# A helical minibinder against a methionine-rich DUF305 protein

The target was a DUF305 domain-containing protein from Pelagibacterium, possibly represented here by just one domain.

Target sequence: MKTFKTLGLAILFASTASIAMAQGMDHSNMDGMSMDGMSMDADANESSDLPEICLENSDHMAGMSMDMDMGAMMEGMSEGHQAMMADMGAMHNDMMAAMMAEDFDVAFICGMIPHHQGALAMANAALEYAEDEWVKEIAQEIVDAQEREISEMLEWLEAR

Its binding site was formed by several helices and their connecting loops. The surface was rich in methionine, whose flexible, polarizable side chain can mould itself around both aliphatic and aromatic partners. The binder had 70 residues and met this surface with two helices.

Starting binder sequence: SEEKKKRLLKELDEKSAQFEQFFDEYEEYLKKKNDPNSPKFKKAIDFMYWNRESVRGYFEMMRGIVENNQ

Binder helix 1 ran along the target's M64–D69 loop, reaching target M73 at one end and M100 at the other. Helix 2 lay against target M88, H92, M95, M96 and M99 and covered a patch around target F104.

All structures and effects described here came from a computational model and remain plausible but untested predictions. Each candidate was made from the best design up to that point, called the parent sequence, and compared with it. Substitutions always refer to the binder.

## Candidate 1: E11N/Y26F/N68D

E11N/Y26F/N68D was expected to reduce affinity. In helix 1, E11 had packed against target M68 and M73 and hydrogen-bonded to the backbone of target D69, whereas the shorter asparagine only grazed M73. Binder F26 kept the tyrosine's packing on target M99 and M100, and position 68 had no lasting contact in either form. The binder also shifted. Losing the reach of E11 was a plausible cause, although that substitution was not tested alone.

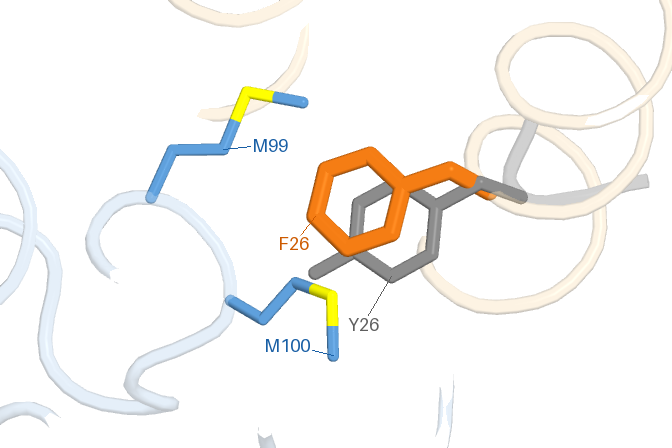
Y26F beside target M99 and M100, with the old side chain gray, the new one orange and target residues blue. The close-ups each come from a single predicted structure, whose polar contacts are dashed; the description keeps to bonds found in a majority of the models.

## Candidate 2: A44H

A44H was expected to enhance affinity. The alanine in helix 2 had scarcely reached target F104. Histidine packed against that ring and hydrogen-bonded to the backbone of target E102. A polar aromatic side chain probably suited this spot, where a hydrophobic ring adjoined accessible loop backbone. The substitution was carried forward.

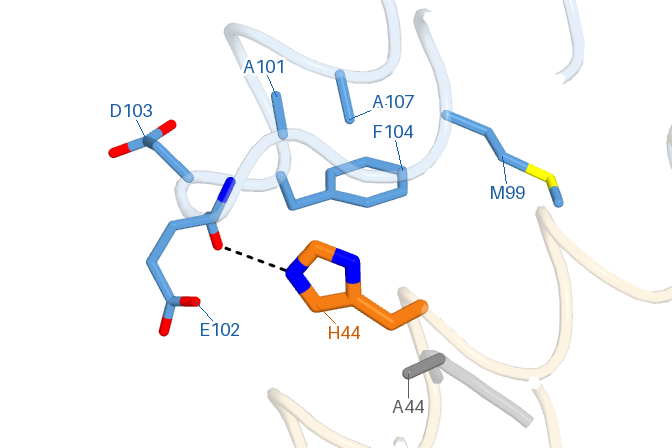
A44H beside target E102, F104 and their neighbours.

## Candidate 3: F19L/S54D/F59L

Together, F19L/S54D/F59L were expected to reduce affinity. Binder F19 had rested on target M64, S65, M66 and M96, but leucine only brushed M64 and M96. In helix 2, D54 retained a hydrogen bond to target H92 but lacked the backbone bond that serine had also made. Binder L59 still reached target M66 and M68. New backbone hydrogen bonds elsewhere accompanied the loss of a salt bridge from binder K40 to target E102, and no single cause could be assigned.

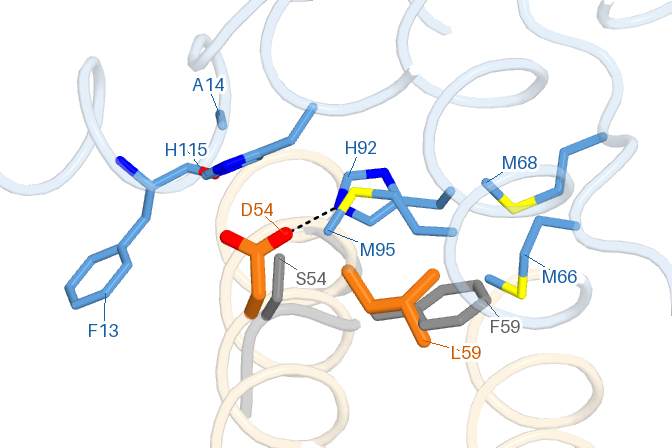
S54D and F59L with target residues including M66, M68 and H92.

## Candidate 4: F23L/K33H/F47Y

Reduced affinity was expected from F23L/K33H/F47Y. Leucine at binder position 23 kept target M96 but lost M99, and histidine at 33 gave up the lysine's salt bridge to target E102. Binder Y47 stayed on the F104 patch and gained a hydrogen bond to the backbone of target A107, but no longer touched target M112. Binder K40 also lost its salt bridge, so thinner packing and poorer charge pairing may both have contributed.

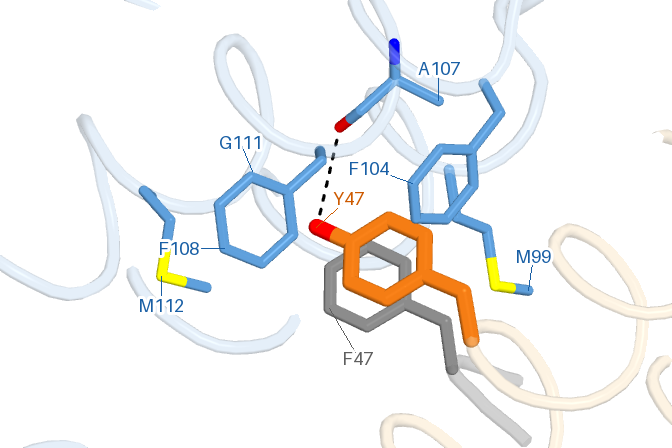
F47Y among target M99, F104, A107, F108 and M112.

## Candidate 5: F22H

On its own, F22H was expected to reduce affinity. From helix 1, the phenylalanine had spanned target H60, M61 and M64 on one side and target M96, M99 and M100 on the other. Histidine retained only M61 and M64. The smaller, more polar ring was probably a poor match for this cluster of methionines.

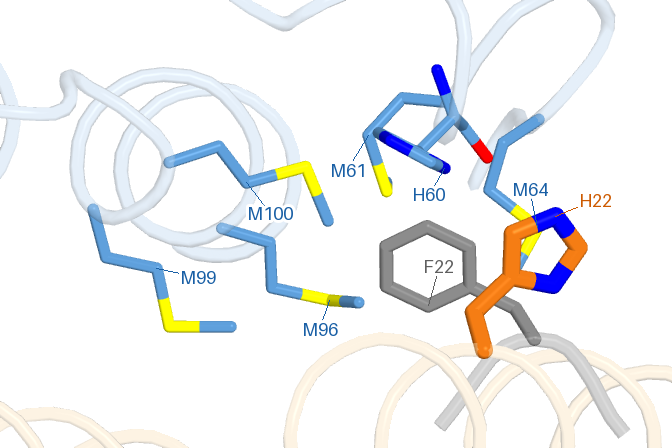
F22H with target H60, M61, M64, M96, M99 and M100.

## Candidate 6: E11R/F19Q/V55D

E11R/F19Q/V55D was expected to reduce affinity greatly. The binder could not be placed reliably, so its new contacts were unknown. In the parent sequence, V55 had nestled among target M66, H92 and M96, where burying a carboxylate would probably be costly. The charge reversal at binder position 11 and the polar replacement at 19 could also have played a part.

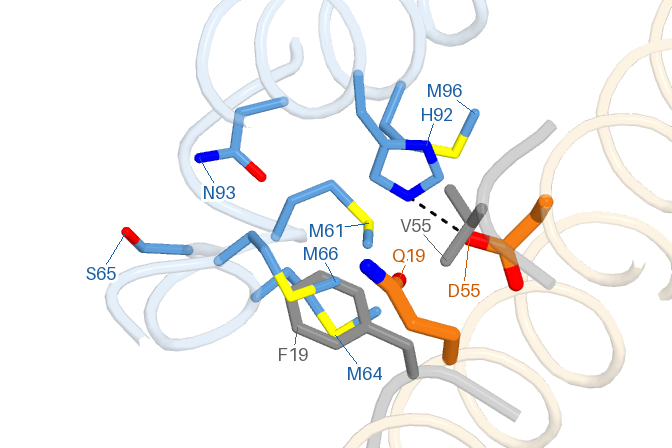
F19Q and V55D with target residues including M64, M66, H92 and M96.

## Candidate 7: Q21A/E53G/Q70L

The combination Q21A/E53G/Q70L was expected to reduce affinity. The binder's terminal Q70 had hydrogen-bonded to the backbone of target A72, M73 and E75, while leucine simply packed on M73. Binder positions 21 and 53 made no persistent contact before or after. The lost polar bonds offered one explanation, and glycine's tendency to destabilize a helix offered another.

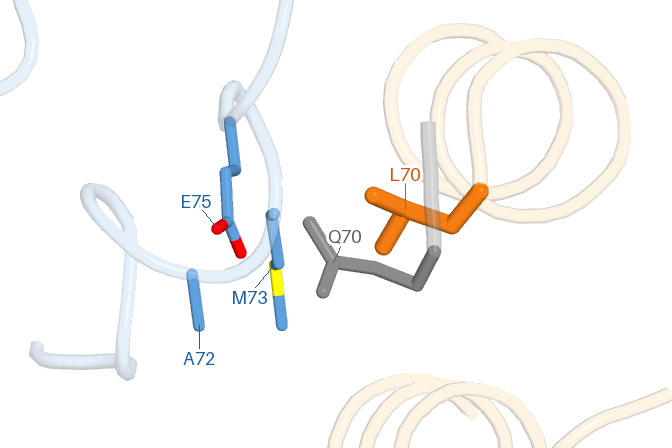
Q70L near target A72, M73 and E75.

## Candidate 8: S54F

S54F was expected to reduce affinity. Phenylalanine kept the backbone hydrogen bond to target H92 and traded the serine's side-chain bond for packing on target M91, H92, M95 and H115. Meanwhile, binder V55 lost its contact with H92. The bulky ring may have disturbed the local fit more than its added surface could repay.

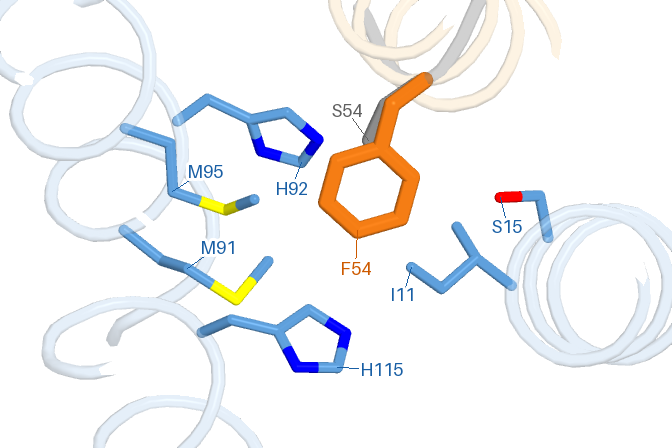
S54F near target M91, H92, M95 and H115, with the old binder overlaid on the new pose.

## Candidate 9: N37G/N51V/F59L

Enhanced affinity was expected from N37G/N51V/F59L. In helix 2, N51 had touched only target M99, whereas valine packed on target M95, M96 and M99. Binder L59 kept target M68 but lost M66 in this model, and position 37 in the binder's loop stayed clear of the target. Replacing an amide with a hydrophobic group among methionines was the most obvious rationale, though its effect was not isolated. All three substitutions entered the parent sequence.

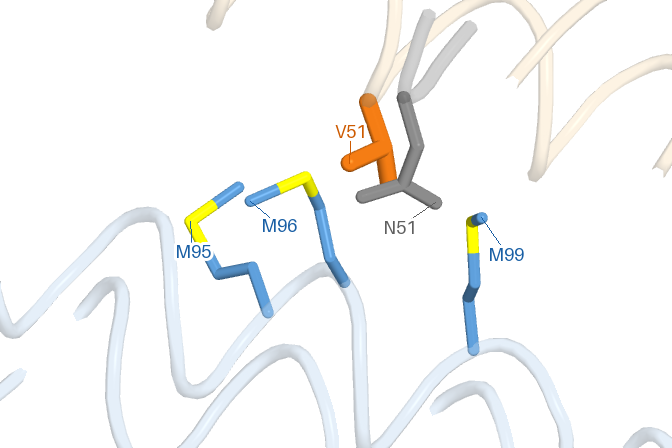
N51V against target M95, M96 and M99.

## Candidate 10: K4I

K4I, near the start of helix 1, was expected to reduce affinity. Lysine had packed on target A72 and formed a salt bridge with target E75. Isoleucine touched target M73 instead, the binder moved, and binder R7 lost its salt bridge to target D69. This acidic edge of the site appeared to favor a positive charge over more hydrophobic surface.

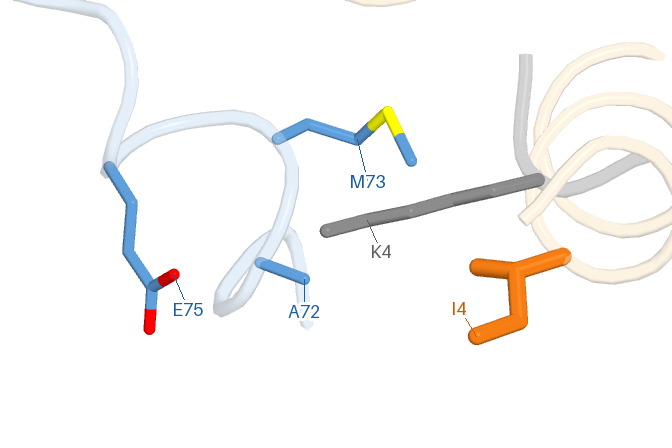
K4I beside target A72, M73 and E75.

## Candidate 11: F47I/S54E/L59I

F47I/S54E/L59I, all in helix 2, was expected to reduce affinity sharply. Isoleucine at 47 lost the phenylalanine's contact with target M112. Glutamate at 54 packed on target M95 but kept only the backbone bond to target H92, and isoleucine at 59 lost hold of target M68. The binder also shifted, and its H44 parted from target F104. Several small misfits along one helix may have compounded.

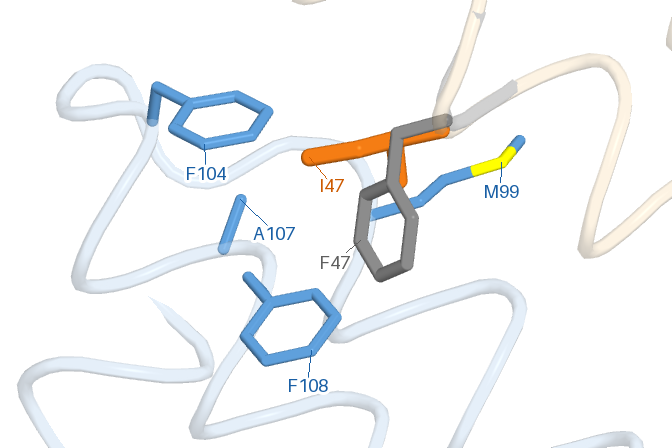
F47I with target M99, F104, A107 and F108, the old binder overlaid on the new pose.

## Candidate 12: Y58F

Y58F was expected to leave affinity about the same. Phenylalanine preserved the tyrosine's packing on target M66, M88, G89 and H92 and added target M68 and M70, while binder L12 lost M68. The ring therefore seemed to matter more than its hydroxyl. The parent sequence kept tyrosine.

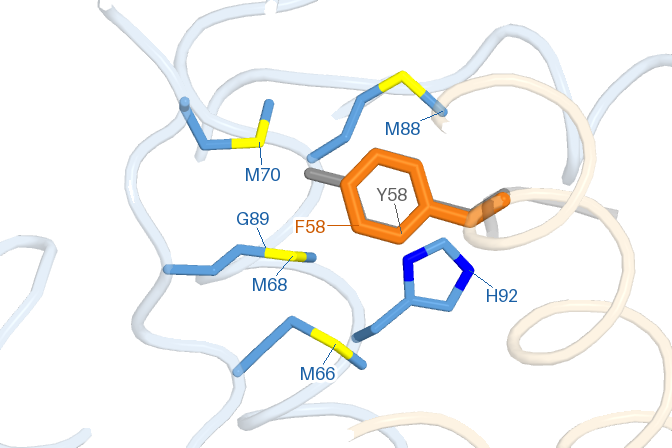
Y58F among target M66, M68, M70, M88, G89 and H92.

## Candidate 13: I45Y

Little change in affinity was expected from I45Y. Neither side chain at this helix 2 position engaged the target, consistent with the neutral result. The substitution was not retained.

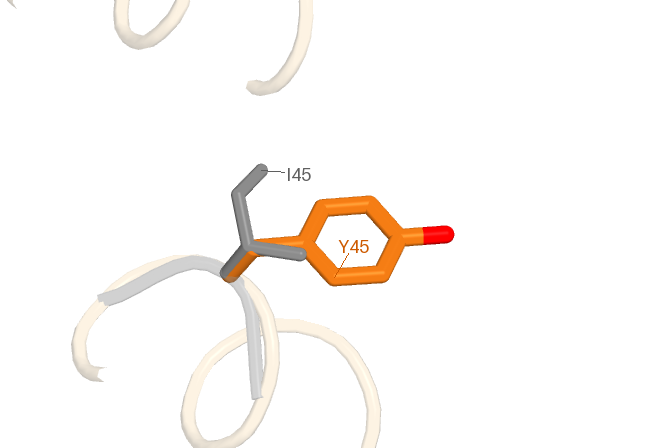
I45Y with the old binder overlaid on the new pose and no target residue close enough to draw.

## Candidate 14: F19Y/K33I/F47S

F19Y/K33I/F47S was expected to reduce affinity substantially. Binder Y19 kept the earlier packing and added hydrogen bonds to the backbone of target S65 and M66. However, isoleucine at 33 could not pair with target E102, and serine at 47 only skimmed target M99 and F104, leaving A107, F108 and M112 behind. Binder H44 also lost its contacts with E102 and F104. Stripping the ring from this hydrophobic patch was a likely, though unproven, cause.

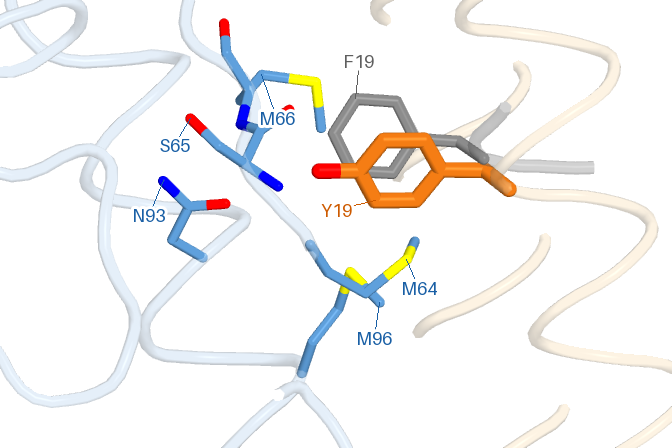
F19Y beside target M64, S65, M66, N93 and M96.

## Candidate 15: F19A

F19A was expected to enhance affinity. Alanine surrendered the ring's packing on target M64, S65, M66 and M96, keeping only a glancing contact with M64, while binder K15 gained packing on M66. The contacts alone did not explain the improvement, although a small residue may have let the target loop settle more comfortably. The substitution joined the parent sequence.

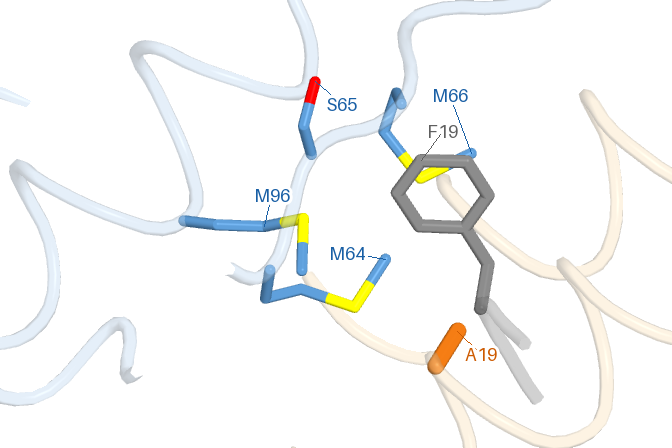
F19A beside target M64, S65, M66 and M96.

## Candidate 16: L8Y/S54Q/N68T

With L8Y/S54Q/N68T, expected affinity was essentially unchanged. Binder Y8 covered target A72 and M73 as leucine had, and position 68 remained free. Glutamine at 54 exchanged the serine's side-chain bond to target H92 for packing on target M95, suggesting that this bond was not indispensable. Gains elsewhere, such as binder M62 on target M68, may have balanced losses that included the salt bridge of binder R7. The parent sequence was retained.

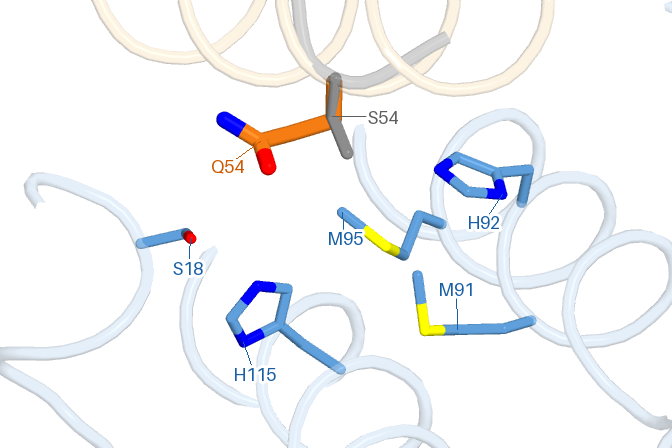
S54Q near target M91, H92, M95 and H115.

## Candidate 17: K4T/L12V/K43N

K4T/L12V/K43N was expected to reduce affinity. Threonine at 4 lost the lysine's contacts with target A72 and its salt bridge to target E75. The shorter valine at 12 reached target M73 but no longer M68, while asparagine at 43 still lay on target F104. The result agreed with the earlier loss of binder K4, although the other substitutions could have shared responsibility.

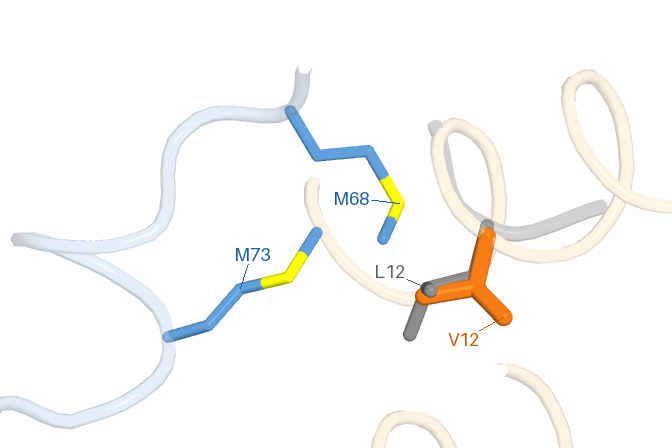
L12V with target M68 and M73.

## Candidate 18: N68Y

N68Y was expected to have no appreciable effect on affinity. Near the end of helix 2, neither asparagine nor tyrosine held a stable contact with the target. Binder Y58 picked up target M70 without evident benefit, and the substitution was not carried forward.

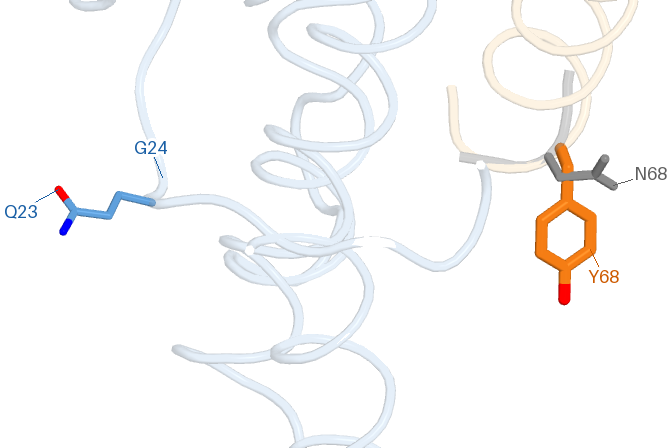
N68Y with target Q23 and G24.

## Candidate 19: F22P

F22P was expected to reduce affinity. Like histidine before it, proline kept target M61 and M64 but lost M96, M99 and M100. Binder K40 and H44 also lost their bonds to target E102. Proline may have strained helix 1, but the loss common to both replacements pointed to a need for a large hydrophobic side chain.

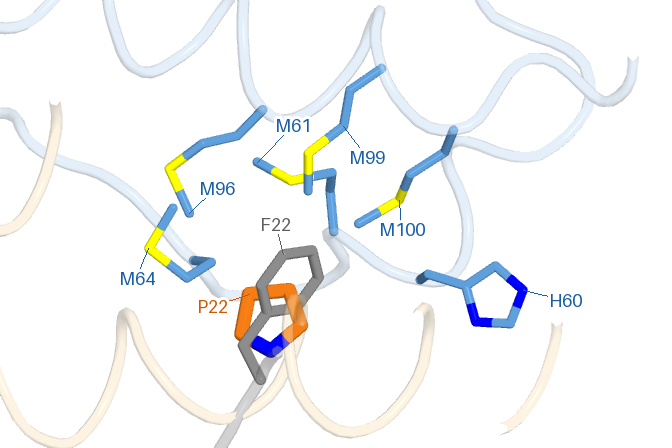
F22P with target H60, M61, M64, M96, M99 and M100.

## The resulting design and the target's preferences

The best design overall was candidate 15, which carried F19A/N37G/A44H/N51V/F59L. Together these substitutions were expected to enhance affinity greatly over the start, and the interface was modelled with confidence.

Final binder sequence: SEEKKKRLLKELDEKSAQAEQFFDEYEEYLKKKNDPGSPKFKKHIDFMYWVRESVRGYLEMMRGIVENNQ

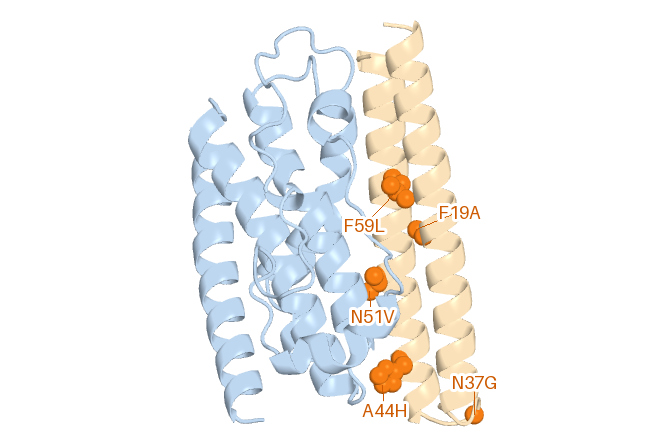
The final complex, with the target pale blue, the binder pale orange and side chains that differ from the start as orange spheres.

The predictions favored a broad hydrophobic face against the target's methionines. Binder F22 bridged the cluster from target M61 to M100, and binder F47 covered the patch from target F104 to M112. Compact valines at binder positions 51 and 55 lay against the target helix bearing H92 and M96, and either tyrosine or phenylalanine served at 58. More bulk was not always useful, since alanine was preferred to phenylalanine at binder position 19, and serine to phenylalanine at 54.

At the rim, the predictions favored polar partners. Binder K4 and R7 paired with target E75 and D69, binder K33 and K40 paired with target E102, and binder H44 combined a backbone hydrogen bond with ring packing. The changes to avoid were removing the charge at binder position 4, replacing the ring at 22 with something smaller or more polar, and crowding position 54. Combined substitutions also argued, less directly, against shrinking F47, removing K33 or placing a charge at 55 in the binder.